# Side-chain swaps in a minibinder against MabA

The target was the bacterial 3-oxoacyl-[acyl-carrier-protein] reductase MabA: MSNDDARWQSLIAVSFLGPVRLTRAFLETILAEASTAKIVDIASDAGRVGSLGETVYVGTRGRLIAFTKSLAREMGRRQINVNCVCPGPTDTALLHSLPDQVRQALVRAVPFRRIAKPAEVAEAVLFSASDDASLITGQVLSVSGGLTMAG

The starting design was a 90-residue minibinder: MSKNKTKIIITPHTDPNGETAALILLEFDPENPPTIKSGSSANESDALDEISAIVDIIVEALEDDPELREKYPKFYPIFKAAQERLKELQ

Folding the sequences together gives this model.
Amino acid sequence: MSNDDARWQSLIAVSFLGPVRLTRAFLETILAEASTAKIVDIASDAGRVGSLGETVYVGTRGRLIAFTKSLAREMGRRQINVNCVCPGPTDTALLHSLPDQVRQALVRAVPFRRIAKPAEVAEAVLFSASDDASLITGQVLSVSGGLTMAG
Amino acid sequence: MSKNKTKIIITPHTDPNGETAALILLEFDPENPPTIKSGSSANESDALDEISAIVDIIVEALEDDPELREKYPKFYPIFKAAQERLKELQ
């Protein structure tokens, strides 16, 4: 089997990650062959809509900020952007599966008093992954109507 | 002729309770469609659901908004392939 043919295939890996250290080792292996890359971390608040939303958000912010900044510093010498998008509650089937009272409590917690549209989250992720963000690195962007704020 | 690959990596983060988020590594080859590979354990299906929700959000936005799709033309096939692979893993 030709190794040159294996280089032409896109490899998308979806994995459970343990400690942040494992993620870096995996990235170092993949990035050894890359000429350019952009890394967009996403704090998955959409999948945690069934939890107490405010408690879940507060518990993850500090680790997310530290990880994004540390990785951005490490990747800077390789000209690799590292940013994070942190979505708040988003108008999805998962959010609508919650009891009305829980959903209304989430809306009241958001300073803008509304949940995000899918397109609003997608635009932030796609912008961060694009060449339009070429000098932006080490940043954590909350797309939450003010529910969470980078510190 | 030398080929340069652009890798776009999308990863959710682990919360402080130690729950694992998946790593989405996007490796782009313009002549070949992207291939998704998962190293996830079956007992961590909740993390796959969270990643699928994020990918679904992005794919739906790109399918419903032609201006967004035209602004970022290389991302729709990548996220669509990721979406299909995530369905296979669940």
């Amino acid at each position: 089997m030709s190794n040159d043919d294996a280089r032409w295939q896109s490899l998308i890996a979806v994995s459970f990650l343990g400690p942040v250290r494992l993620t870096r080792a995996f990235l170092e292996t993949i990035l050894a062959e890359a000429s350019t890359a952009k890394i967009v971390d996403i704090a998955s608040d959409a999948g945690r809509v069934g939890s107490l939303g405010e408690t879940v958000y507060v518990g993850t912010r500090g680790r997310l900020i530290a990880f994004t900044k540390s990785l951005a510093r490490e990747m800077g010498r390789r000209q690799i952007n590292v940013n994070c998008v942190c979505p708040g509650p988003t108008d999805t089937a998962l959010l609508h599966s919650l009891p009305d009272q829980v959903r209304q409590a989430l809306v009241r917690a958001v300073p803008f008093r509304r949940i995000a549209k899918p397109a609003e989250v997608a635009e932030a992720v796609l912008f961060s992954a694009s060449d339009d963000a070429s000098l932006i690195t080490g940043q954590v962007l909350s797309v939450s109507g003010g529910l969470t704020m980078a510190g | 002729m030398s080929k340069n690959k652009t890798k776009i990596i999308i990863t959710p983060h682990t919360d402080p309770n130690g729950e694992t988020a998946a790593l989405i590594l996007l490796e782009f080859d313009p002549e070949n469609p992207p291939t998704i590979k998962s190293g996830s354990s079956a007992n961590e299906s909740d993390a796959l659901d969270e990643i699928s929700a994020i990918v679904d959000i992005i794919v739906e936005a790109l399918e419903d908004d032609p201006e967004l799709r035209e602004k970022y033309p290389k991302f729709y096939p990548i996220f669509k392939a990721a979406q299909e692979r995530l369905k296979e893993l669940q």

In the starting model, the binder's first strand lay along the target strand that includes Ile39 to Ile42. Its second strand reached the target helix bearing Phe26 and Ile30, while its helices covered a largely nonpolar surface around the target's Ala122, Val125, Leu126 and Ala129.

All structures and binding outcomes here were computed, and none was measured. Each trial made one swap in the incumbent, the best design up to that point.

## Trial 1: Lys37→Arg

Binding with Lys37→Arg was predicted to hold steady. Lysine, in the binder's third strand, had no stable contact with the target, whereas arginine lay against the target's Phe26 in a shifted pose. Arginine's flat guanidinium group can sit well on an aromatic ring, but the contact brought no clear gain, and the swap was dropped.

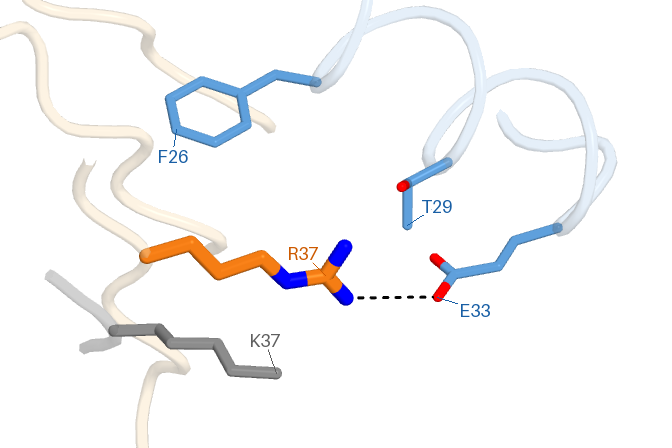
Lys37→Arg near the target's Phe26, Thr29 and Glu33, with the old binder laid onto the new pose, the old side chain gray, the new one orange and target residues blue. Each close-up shows one of several predicted models, with close polar atoms joined by dashes; only those that persist from model to model count as bonds in the text.

## Trial 2: Gly39→Trp

In the Gly39→Trp variant, computed recognition of the target roughly equaled the incumbent's. Glycine, also in the third strand, had made no lasting contact. Tryptophan reached the target's Phe26 and the pose moved, yet even this large ring offered no evident advantage. The starting design remained the incumbent.

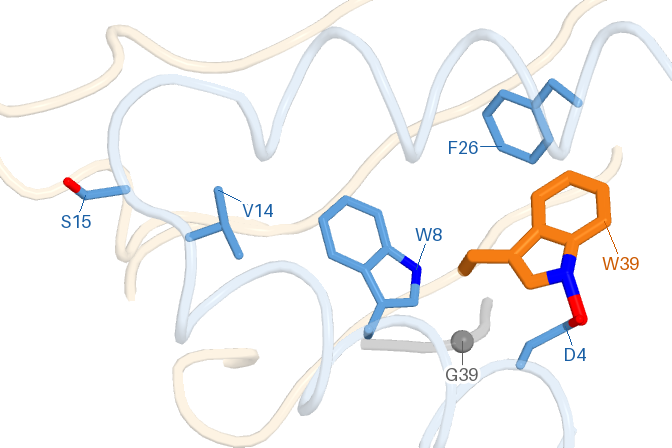
Gly39→Trp with the target's Asp4, Trp8, Val14, Ser15 and Phe26.

## Trial 3: Leu26→Arg

When Leu26→Arg was applied, contact with the target was expected to stay about as strong. Neither side chain at this second-strand position engaged the target consistently, but the pose changed. The binder's Ala22 and Ile24 took over from its Leu25 against the target's Phe26, and its Lys7 traded packing on the target's Ile30 for a backbone hydrogen bond with Thr36. The binder's Glu27 also moved away from the target's like-charged Glu33. Gains and losses may have canceled, and the swap was not kept.

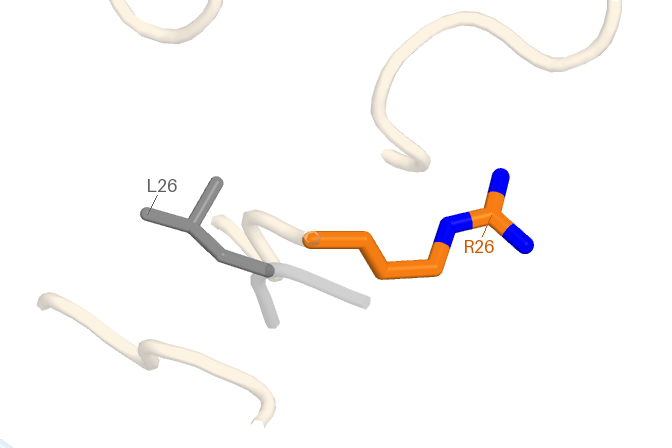
Leu26→Arg, with the old binder laid onto the new pose and no target residue close enough to draw.

## Trial 4: Lys5→Gln

The predicted affinity of the Lys5→Gln variant came out about even with the incumbent's. In this binder loop, lysine had only grazed the target's Thr36, while glutamine formed a hydrogen bond involving the backbone with the target's Ser35. As the pose shifted, the binder's His13 met the target's Thr60 and its Lys7 left the target's Ile30. The exchange appeared neutral, so lysine stayed.

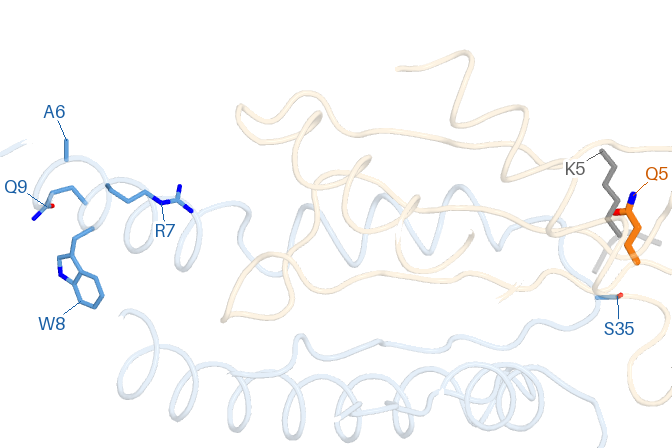
Lys5→Gln with the target's Ala6, Arg7, Trp8, Gln9 and Ser35.

## Trial 5: Asn32→Gly

Asn32→Gly was likely a wash for predicted binding. This binder loop position had no regular contact with the target before or after. Glycine allows more backbone freedom, and the pose did move, but the incumbent stood.

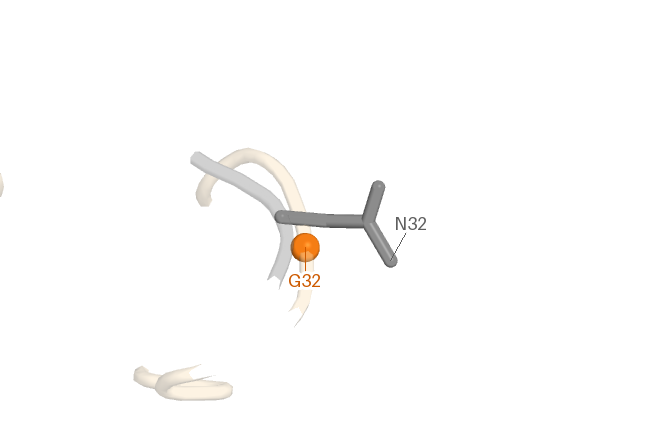
Asn32→Gly, with the old binder laid onto the new pose and no target residue within drawing range.

## Trial 6: Glu31→Asp

After Glu31→Asp, the binder was expected to bind much as before. The swap shortened an acidic side chain in the same loop and preserved its charge. Although the pose shifted, neither residue had a steady partner on the target, which probably explained the indifference. Glutamate was retained.

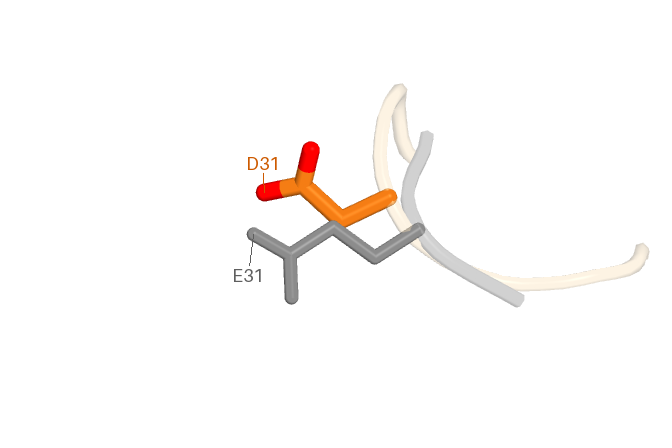
Glu31→Asp, with the old binder laid onto the new pose and no target residue near enough to show.

## Trial 7: Pro33→Asn

Binding with Pro33→Asn held level in the prediction. Neither residue in this binder loop made sustained contact. In the altered pose, the binder's Lys71 formed a salt bridge with the target's Glu123, and its Asp65 no longer sat beside that acid. Both changes looked electrostatically favorable, so the contacts did not explain the flat outcome. The swap was set aside.

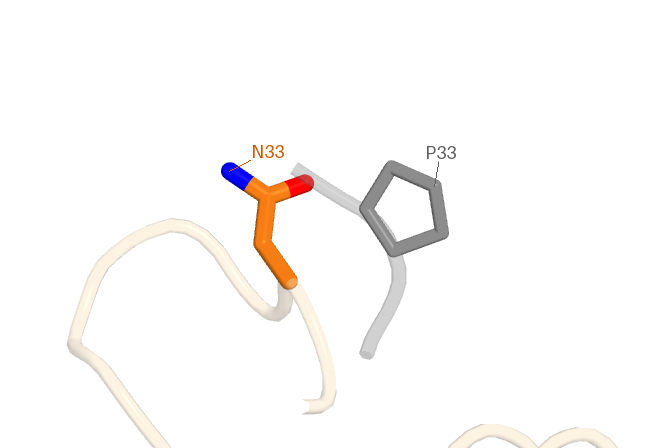
Pro33→Asn, with no target residue close enough to draw.

## Trial 8: Leu25→Phe

In the Leu25→Phe variant, modelled recognition of the target matched the incumbent's. Leucine in the binder's second strand rested on the target's Phe26 and Ile30, and phenylalanine kept the same partners in a shifted pose. The patch seemed to accept either nonpolar side chain without rewarding the extra bulk, and leucine stayed.

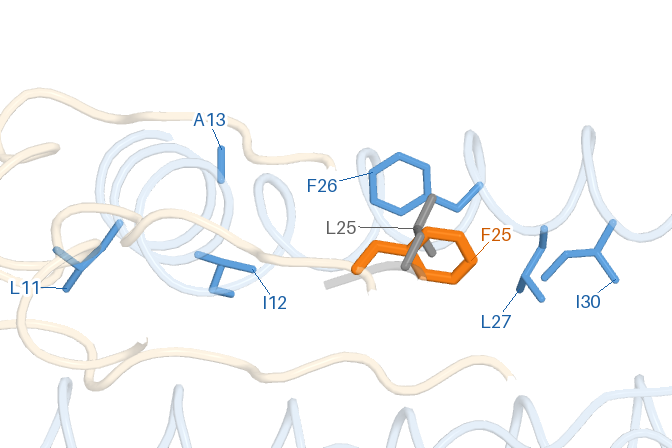
Leu25→Phe with the target's Leu11, Ile12, Ala13, Phe26, Leu27 and Ile30.

## Trial 9: Ala47→Phe

When Ala47→Phe was applied, the predicted strength of contact was essentially unchanged. Like alanine, the ring found no steady target partner from this position in the binder's first helix. The pose moved, separating the binder's Ile10 from the target's Ile42 and its Glu27 from the target's Glu33. Lost packing may have offset reduced repulsion, and the swap was discarded.

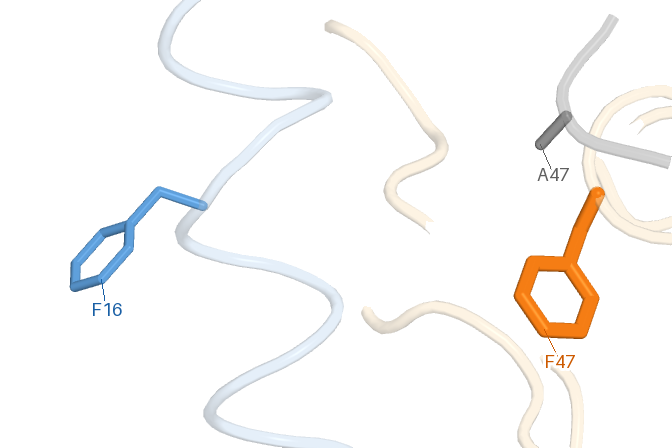
Ala47→Phe with the target's Phe16.

## Trial 10: Ala21→Gly

The computed affinity of the Ala21→Gly variant came out level with the incumbent's. Neither residue held a contact from this second-strand position. With the shift in pose, the binder's Leu25 came off the target's Phe26, apparently at little cost. Alanine was kept.

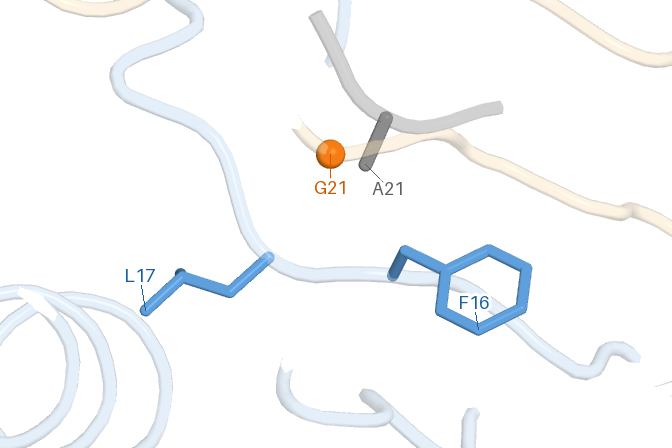
Ala21→Gly with the target's Phe16 and Leu17.

## Trial 11: Glu50→Asp

Glu50→Asp likely made little difference to modelled binding. From the binder's first helix, glutamate had just brushed the target's Ser44 and Arg48. The shorter aspartate had no stable contact in the new pose. Such marginal contacts had presumably contributed little, and the starting design remained the incumbent.

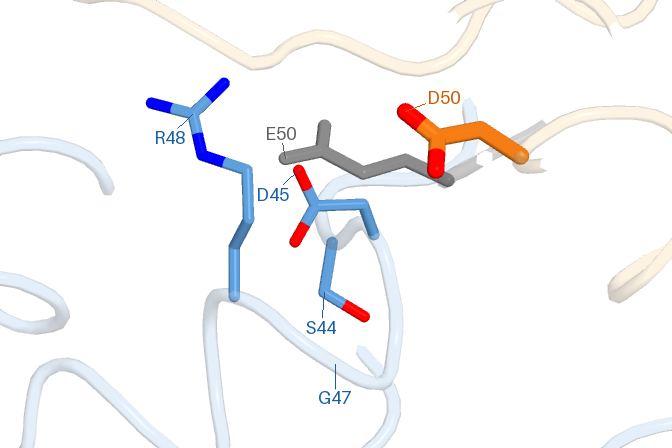
Glu50→Asp with the target's Ser44, Asp45, Gly47 and Arg48.

## Trial 12: Pro12→Val

After Pro12→Val, the binder was predicted to bind more tightly. Proline, in the binder's first strand, had scarcely reached the target's Ile42, whereas valine packed against it. Proline lacks a backbone NH and fits strands poorly, while β-branched valine favors them, so the swap plausibly helped both strand geometry and nonpolar packing.

The pose also shifted. The binder's Lys7 gained a backbone hydrogen bond with the target's Thr36, its Glu50 a hydrogen bond to the target's Ser44, and its Ile58 a contact with the target's Leu126. The binder's Glu27 drew away from the target's Glu33, and its Tyr72 left the target's Phe127. This variant became the incumbent.

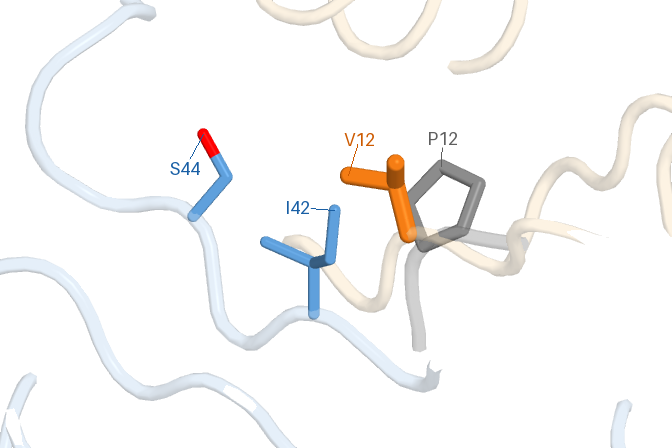
Pro12→Val with the target's Ile42 and Ser44.

## Trial 13: Ile9→Leu

Binding with Ile9→Leu was predicted to improve on the Val12 incumbent. Isoleucine, in the binder's first strand, had packed against the target's Ile39 and made backbone hydrogen bonds with the target's Lys38 and Val40. Leucine preserved these and also reached the target's Phe26 and Ile30. Branching farther from the backbone probably let it span the gap between the target's strand and helix.

Nearby, the binder's Lys5 gained a salt bridge with the target's Glu33 and a backbone hydrogen bond with Thr36, while its Lys7 hydrogen-bonded to the backbone of the target's Thr29. The new incumbent carried both Leu9 and Val12.

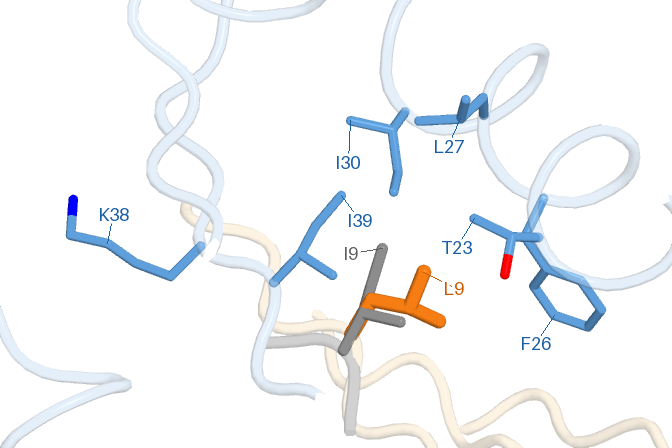
Ile9→Leu with the target's Thr23, Phe26, Leu27, Ile30, Lys38 and Ile39.

## Trial 14: Ile8→Ala

In the Ile8→Ala variant, predicted recognition of the target was poorer than in the incumbent. Isoleucine in the binder's first strand had packed against the target's Ala129, while alanine only skimmed the target's Phe26, Lys38 and Ala129. The pose shifted, and the binder's Lys5 and Lys7 lost the polar contacts gained in the previous trial. A new contact between the binder's Ile36 and the target's Ile12 did not compensate. The larger side chain probably helped seat the strand, and it was retained.

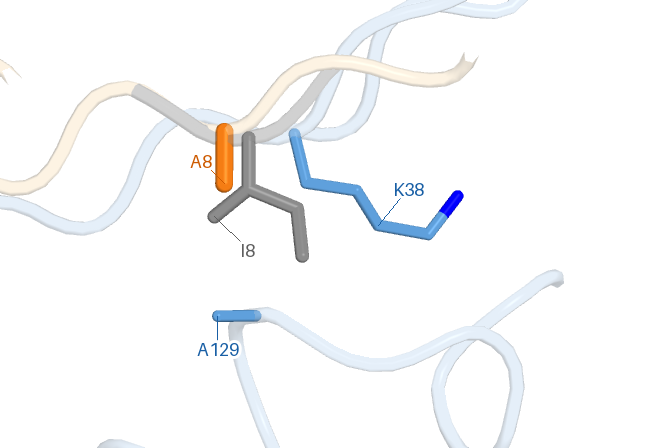
Ile8→Ala with the target's Lys38 and Ala129.

## Trial 15: Asp15→Asn

When Asp15→Asn was applied, contact with the target was predicted to weaken. In the incumbent, this binder loop aspartate made only glancing contact with the target's Thr60. Asparagine was similarly loose against the target's Ser15, Ser44, Ala46 and Tyr57. The binder's Leu9 gained the target's Thr23 but lost Ile30, and the links from binder Lys5 to target Glu33 and from binder Lys7 to target Thr29 disappeared.

The negative charge may have mattered, since Asp15 had paired with the target's Arg48 in the starting model. That salt bridge was absent from the incumbent, however, so the local contacts left the decline unexplained. The swap was rejected.

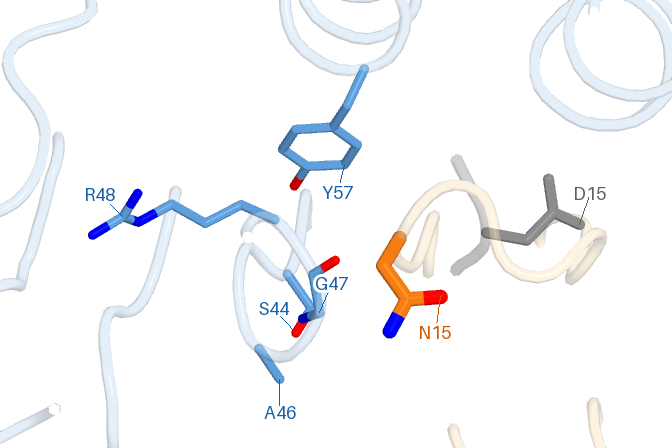
Asp15→Asn with the target's Ser44, Ala46, Gly47, Arg48 and Tyr57.

## The resulting design

The best design carried Pro12→Val and Ile9→Leu: MSKNKTKILITVHTDPNGETAALILLEFDPENPPTIKSGSSANESDALDEISAIVDIIVEALEDDPELREKYPKFYPIFKAAQERLKELQ

It was predicted to bind better than the starting design, and its interface was modelled with confidence.

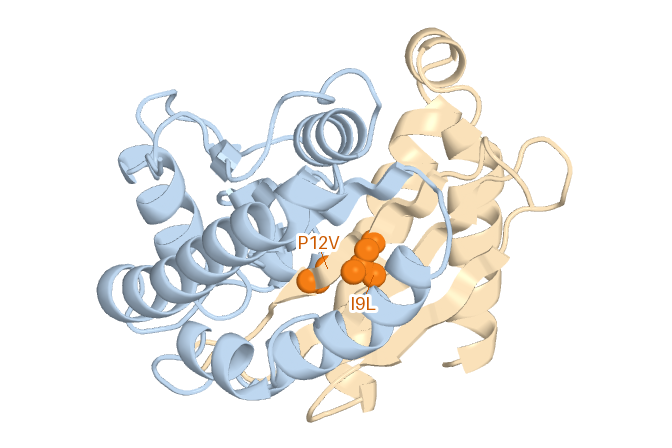
The final complex, with the target pale blue, the binder pale orange and the side chains that differ from the start as orange spheres.

## What the predictions favored at this site

The predictions favored a binder strand paired backbone to backbone with the target from Thr36 to Ser44, with well-fitted nonpolar side chains along it. Leucine at binder position 9 bridged the target's Phe26, Ile30 and Ile39, valine at 12 covered the target's Ile42, and isoleucine at 8 rested on the target's Ala129. The binder's Lys5 and Lys7 complemented the target's Glu33, although glutamine at 5 had been tolerated in the starting design.

On one flank, the binder's Leu23 and Leu25 lay against the target helix bearing Phe26. On the other, its Ile58, Leu62, Leu68, Tyr72, Phe75 and Phe79 surrounded the target's Leu126, a nonpolar cluster that no swap tested directly.

The predictions argued against proline at binder position 12, isoleucine in place of leucine at 9, alanine at 8 and asparagine at 15. Extra bulk directed at the target's Phe26 from binder positions 25, 37 or 39 brought no clear benefit, nor did swaps in the loop at 31 to 33. They favored refining the fit of the paired strand over adding contacts around it.